The binder covers a largely helical surface on an ASCH domain-containing protein from Betaproteobacteria. Aliphatic and aromatic side chains make up much of this surface, with polar and charged groups among them.

Target sequence: MKAISIWQPHASLLLLGAKPFETRSWPVPKALIGQRVAIHAAKADGDLFEIGQYVLDRMSGSQLDEQMEAYVSAILGAGFRNCREMPRGCILGSVILSESLAAESAENHHGFGDFRPGRFAWRVADSMVLADPIPFRGMQGFFDVPDDLLNDAA

Starting sequence of the 68-residue minibinder: SEAEKTKQEATDTFNEIMELKANPGAPDYKERLAALKQKHADLFRKYLTLVGSPIAKLLLRLFFFEDN

At the start, the binder's first two helices lay against the target stretch from D47 to M59, while its third helix met a hydrophobic patch that included target I51, V55, V72 and I75. All structures and effects on binding described here were computed, not measured, and may be mistaken.

The first variant made the change F44->V in the binder's second helix, where the phenylalanine had rested against target G52, V55 and L56. Predicted affinity increased, and the variant became the running best. The valine still touched G52 and L56. Contacts also shifted along the third helix, where binder R61 gained a hydrogen bond to the backbone of target R81, and binder F63 exchanged target L48 for I75. Glycine lets a neighbouring helix approach closely, so a smaller side chain opposite G52 may have allowed the binder to settle more comfortably.

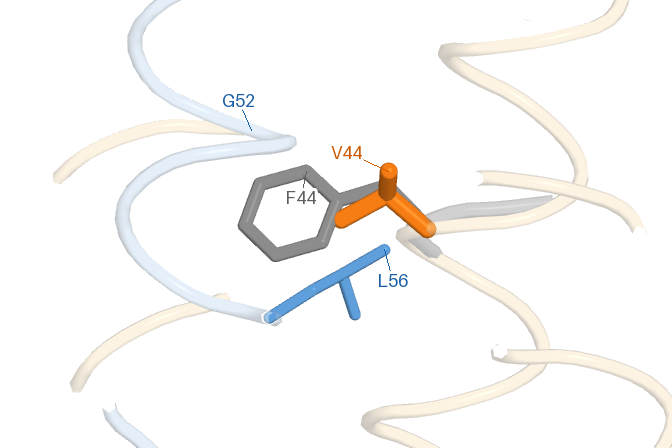
F44->V beside target G52 and L56, with the old binder laid onto the new pose; the old side chain is gray, the new one orange and the target's residues blue. Only one of the repeated predictions is pictured each time, with dashes for its possible hydrogen bonds; some don't hold up in repeat predictions, and the text doesn't count them.

K5->R + F65->K altered the first helix and the binder's tail, at positions that had no lasting contact with the target in the running best. The pair was superior by the score, and both changes were carried forward. R5 stayed clear of the interface, and K65 only grazed target R84. Replacing an unused hydrophobic ring may have helped, but the contacts do not explain the gain, and neither change was tested alone.

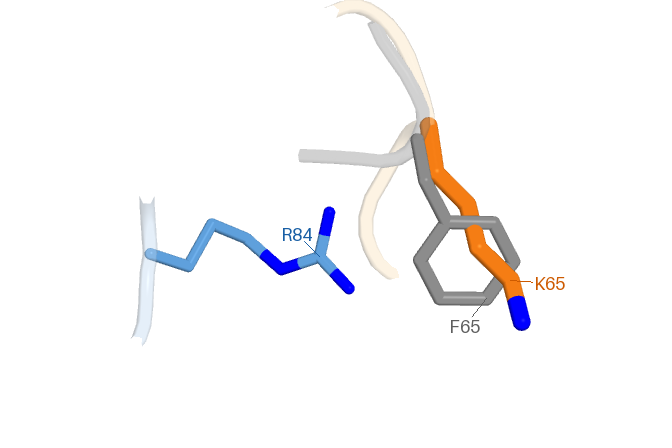
F65->K in the binder's tail, shown with target R84.

In L59->Y + D67->Y, the third helix gave up a leucine that touched target M59 and L64, and the tail an aspartate that formed a salt bridge with target R84. Computed binding went down sharply. Y59 lay against target V55 and M68 instead, Y67 found no regular partner, and binder F63 lost target I75. Either a bulky ring within the interface or the missing salt bridge could have been responsible.

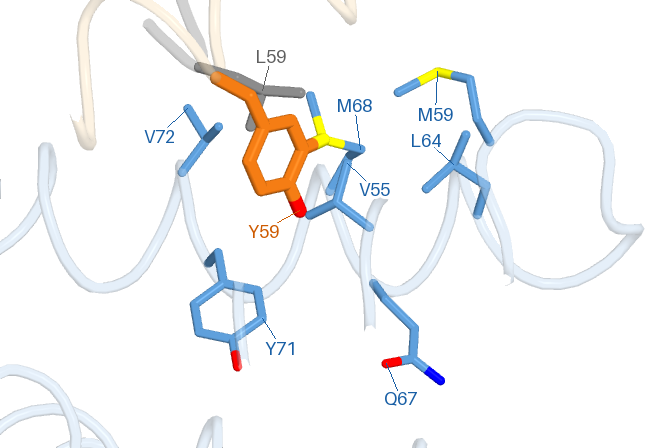
L59->Y among target V55, M59, L64, M68 and their neighbours.

F14->L + D67->Q replaced a first-helix ring lying against target F49, E50 and Q53, together with the aspartate paired with target R84. This variant scored below the running best. The leucine kept F49 and Q53 but not E50, and the glutamine made only a marginal contact with R84. Reduced packing and the loss of a charge pair were both plausible costs, which this variant could not separate.

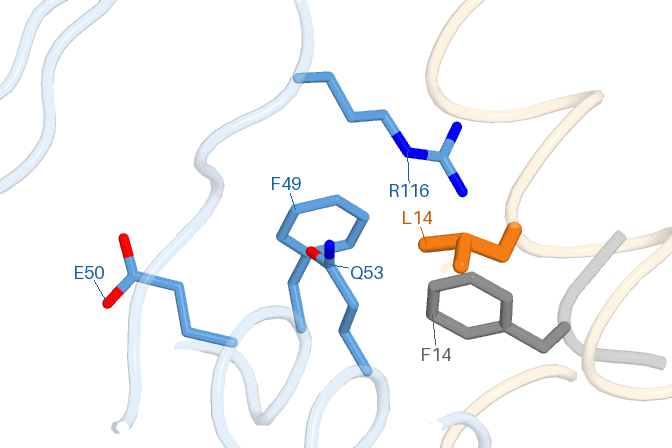
F14->L with target F49, E50, Q53 and R116.

The change H40->N fell in the second helix, where histidine touched target F49, G52 and Q53 and made a hydrogen bond to Q53. The modelled interaction got stronger, and N40 joined R5, V44 and K65 in the running best. The asparagine touched only F49. Binder T11 now lay against target Q53, while binder V44 lost target L56. As at position 44, relief of crowding near the target helix may have been worth more than the contacts surrendered.

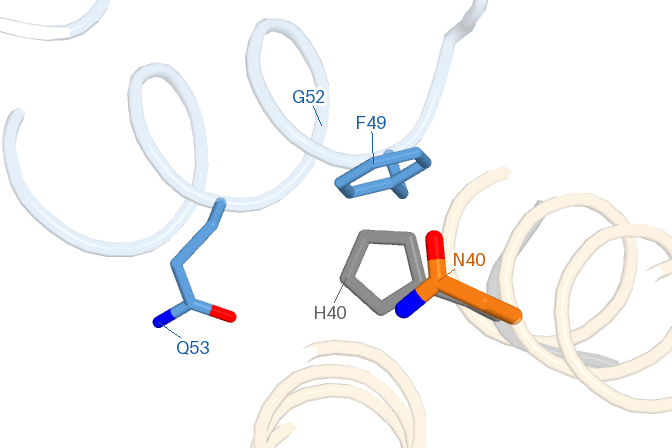
H40->N opposite target F49, G52 and Q53.

At the same position, N40->Y exchanged that asparagine and its contact with target F49 for a tyrosine. The variant was far inferior by the score. The ring reached target F49, G52 and Q53 and hydrogen-bonded to Q53, including its backbone, but binder T11 lost its packing against Q53 and binder F14 lost target E50. A large residue here apparently made its own contacts at the expense of the first helix, consistent with the order of asparagine over histidine over tyrosine.

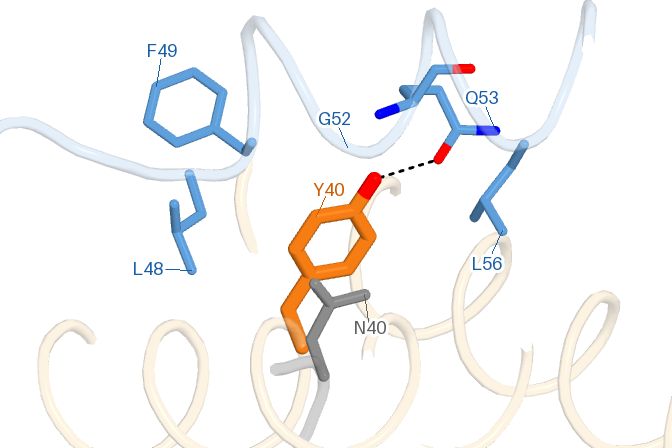
N40->Y with target L48, F49, G52, Q53 and L56.

L58->F concerned a third-helix leucine that only brushed target V72. Predicted affinity decreased greatly. Yet the phenylalanine lay against target V72 and L76, and binder L62 gained target N82. The contacts do not account for the loss, although the ring may have been hard to accommodate without strain.

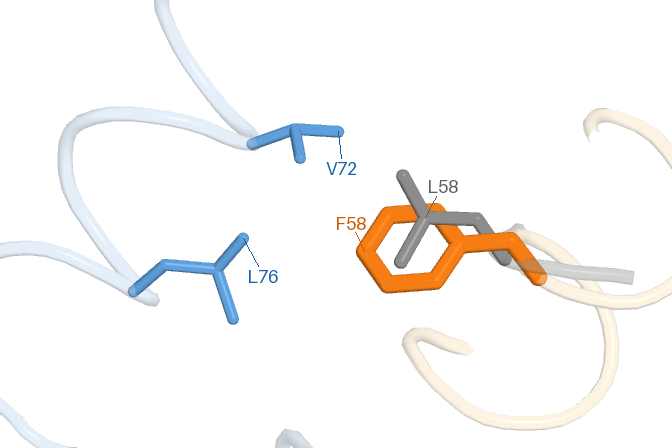
L58->F next to target V72 and L76.

I17->V + L59->F combined a first-helix position touching target F49 with the third-helix leucine that now met target M59, L64 and M68. The pair scored far below the running best. V17 retained F49, while F59 lay among target V55, M68, Y71 and V72, and the binder shifted on the target. Binder I55 gained contacts, whereas binder T11, F14 and K37 lost packing against target Q53, E50 and D47, respectively. Taken with the earlier tyrosine, this suggested that a ring at position 59 disturbs the fit, though neither ring was tried alone.

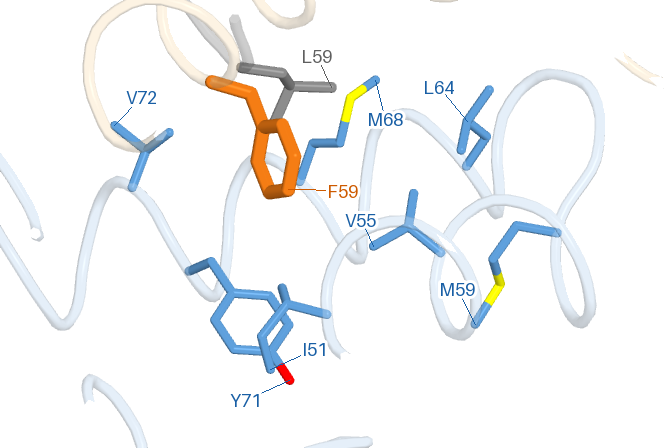
L59->F amid target residues including V55, M59, L64, M68, Y71 and V72.

D67->G removed the side chain of the tail aspartate, which in this running best made only glancing contact with target R84. Computed binding was essentially unchanged, and the aspartate was retained. Glycine had a similarly faint contact with R84, so the side chain probably contributed little in this setting.

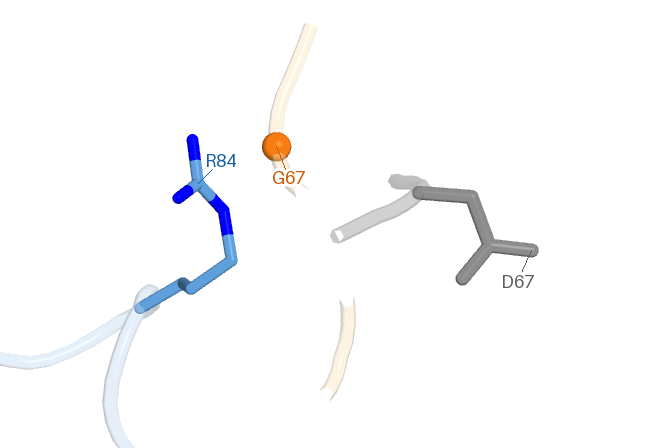
D67->G near target R84, with the old binder laid onto the new pose.

With L58->N, a polar amide took the place of the leucine at the edge of target V72. The modelled interaction got weaker. N58 held no persistent contact, and although some contacts formed elsewhere, binder K37 lost its packing against target D47 and binder L48 lost target M59. The leucine may have helped to position the third helix, and asparagine is also less suited to helical structure.

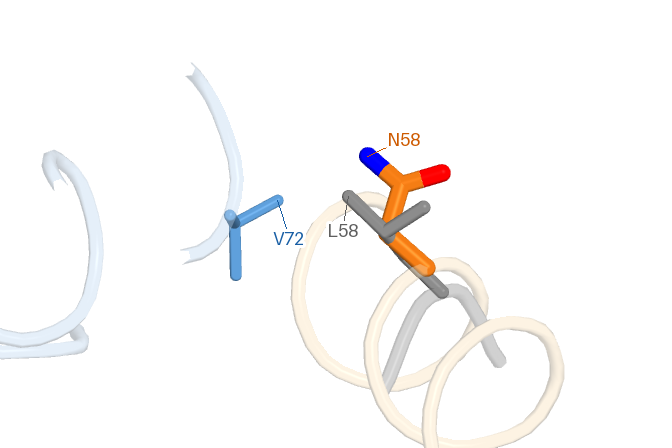
L58->N shown with target V72.

V44->W + D67->W put tryptophans in place of the valine facing target G52 and the aspartate lying loosely by target R84. The variant was inferior by the score, by a wide margin. The binder could not be placed reliably, so no new contacts could be assigned. Crowding opposite G52 would agree with the earlier preference for valine over phenylalanine, but the tail change may have contributed.

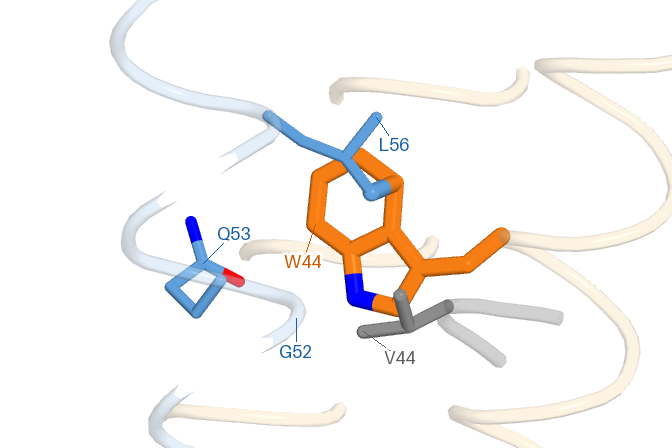
V44->W with target G52, Q53 and L56.

K21->R + V44->F changed a first-helix lysine touching target F49 and returned the starting residue to the position over target G52. Computed binding went down steeply. R21 kept F49 and added a salt bridge to target E50, and F44 spread across target L48, G52, V55 and L56. In the third helix, binder L58 gained contacts, but binder L59 lost target L64 and binder R61 lost its hydrogen bond to target R81. That bond had first appeared with V44, which points to the restored ring as the likelier cause without clearing the arginine.

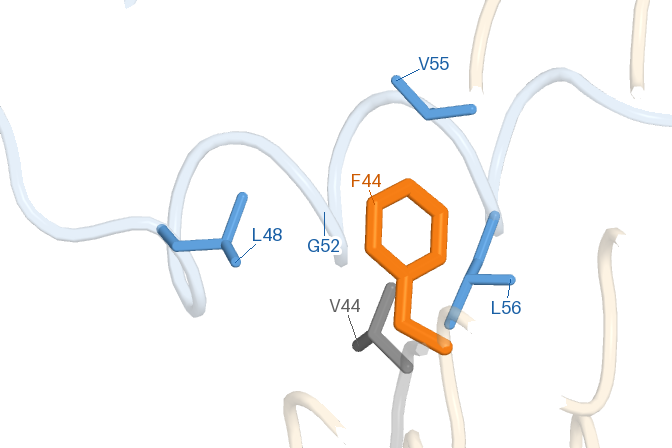
V44->F against target L48, G52, V55 and L56.

L58->A cut the leucine that skimmed target V72 back to a methyl group. Predicted affinity decreased. The alanine had no regular target partner; binder V51 and S53 gained target S62 and binder L59 gained target V55, while binder K37 lost packing against target D47. Since alanine favors helices, helix stability alone seemed an insufficient explanation at this position. A medium-sized aliphatic side chain may simply have fitted better than a smaller, polar or aromatic one.

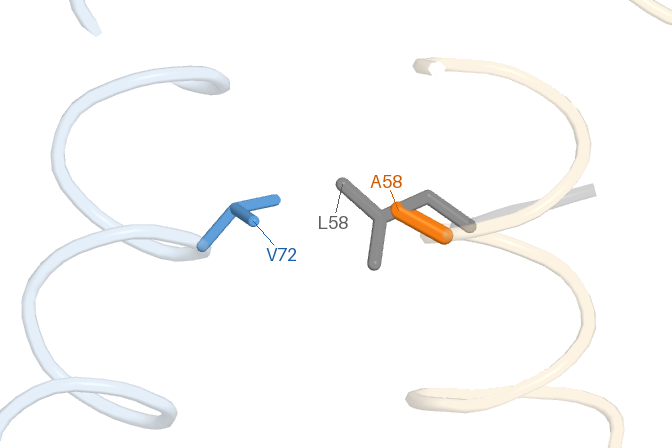
L58->A beside target V72.

In the tail, K65->Y replaced a lysine whose backbone made a hydrogen bond to target R84. The variant scored about level with the running best and was not adopted. The tyrosine rested against target C83 and R84, perhaps trading the hydrogen bond for packing of similar worth.

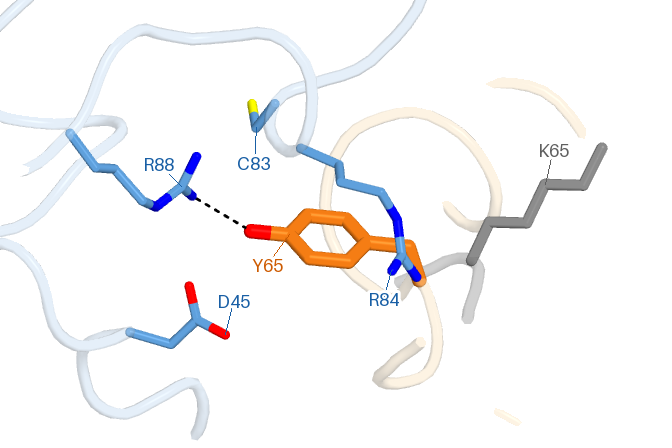
K65->Y with target D45, C83, R84 and R88.

K65->W set a larger ring at the same site, again starting from the lysine with its backbone bond to target R84. Predicted affinity hardly moved, and the lysine stayed. Tryptophan also lay against target C83 and R84, while binder D67 came near the like charge of target D45. Added aromatic surface in this loop seemed to bring no net benefit.

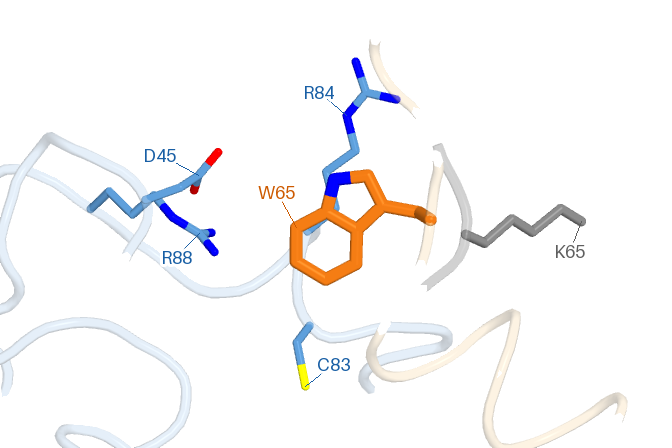
K65->W near target D45, C83, R84 and R88.

K30->D + K37->A replaced two lysines of the second helix. K30 had no sustained target contact, whereas K37 touched target D47 and F49 and formed a salt bridge with D47. The modelled interaction remained about as strong, and neither change was kept. D30 stayed out of the interface, A37 held only F49, and binder I55 gained target M59 and Q63. The salt bridge may have been worth little, as is common near solvent, or its loss may have been offset.

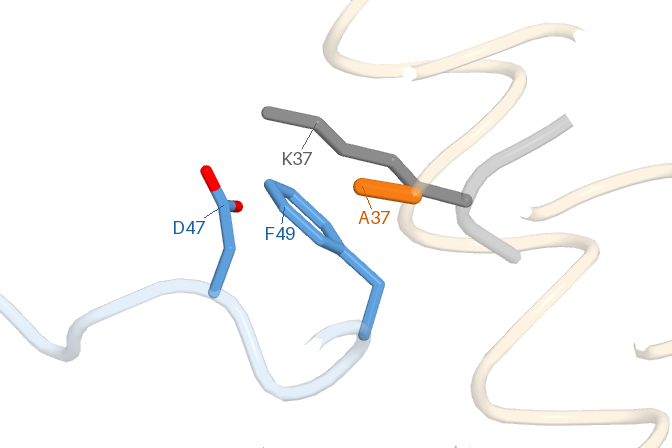
K37->A opposite target D47 and F49.

K37->H + R45->M changed the same salt-bridging lysine along with a second-helix arginine in light contact with target L48. This variant scored far below the running best. H37 touched only target F49, and M45 made no lasting contact. Binder N40 also lost F49, and binder F64 lost target V55. Because the alanine variant had tolerated losing the salt bridge, the cause more likely lay in the shape of histidine, the replacement of R45, or both.

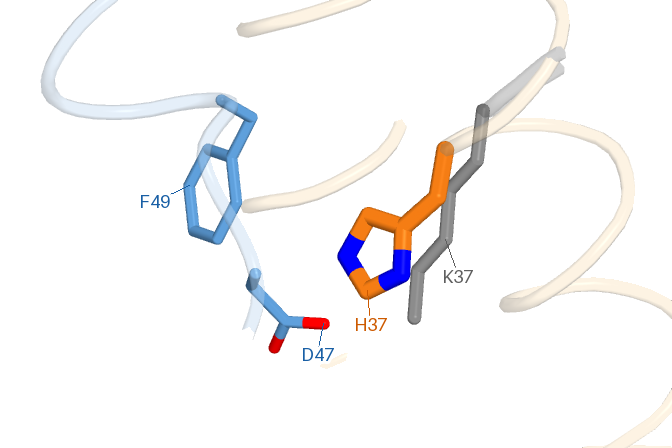
K37->H with target D47 and F49.

M18->Q exchanged a first-helix methionine, which lay against target F49 and R116, for a polar residue of similar length. Computed binding stayed about the same, so the methionine remained. Glutamine gave up the packing and made a hydrogen bond to R116, apparently an even exchange.

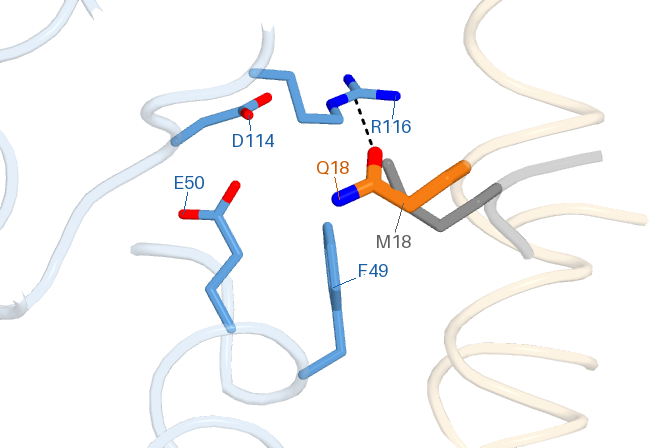
M18->Q among target F49, E50, D114 and R116.

The best design overall carried K5->R + H40->N + F44->V + F65->K. It scored far above the starting design, and its interface was predicted with confidence.

Its sequence: SEAERTKQEATDTFNEIMELKANPGAPDYKERLAALKQKNADLVRKYLTLVGSPIAKLLLRLFFKEDN

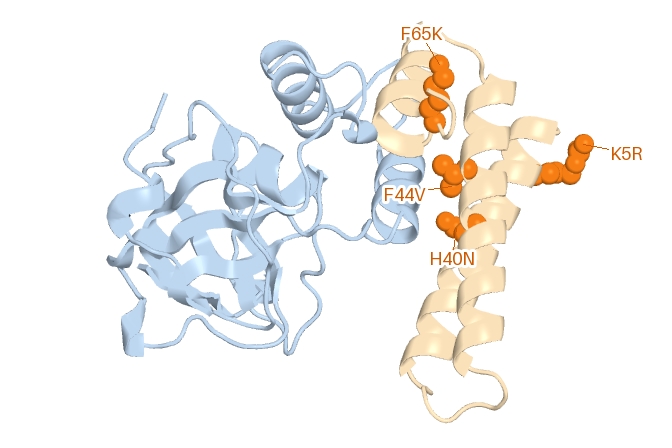
The whole final complex, with the target pale blue, the binder pale orange and the side chains that differ from the start as orange spheres.

The predictions favor a binder that surrounds the target helix bearing F49, G52 and Q53 without crowding it. Binder F14, I17, M18 and K21 gathered around target F49, binder T11 hydrogen-bonded to target Q53, and binder K7, Y47 and L48 covered target L56 and M59. Between these groups, the clearest preference was for compact side chains: asparagine at binder position 40 and valine at 44. Rings at either site touched more of the target yet scored lower.

On the third helix, the predictions favor a hydrophobic face with leucine at 58 and probably at 59. Binder F63 sat among target P9, I51, M68, I75, C83 and F112, and binder F64 covered target I51, G52 and V55. Binder R61 and the backbone of L62 hydrogen-bonded to the target backbone at R81 and C83. Positions 61 to 64 were never varied, so their importance is inferred from the structure alone. Binder positions 18, 65 and 67 tolerated quite different side chains. What the predictions argue against is bulk opposite target G52, shrinking or enlarging binder L58, and, less certainly, an aromatic ring at binder position 59.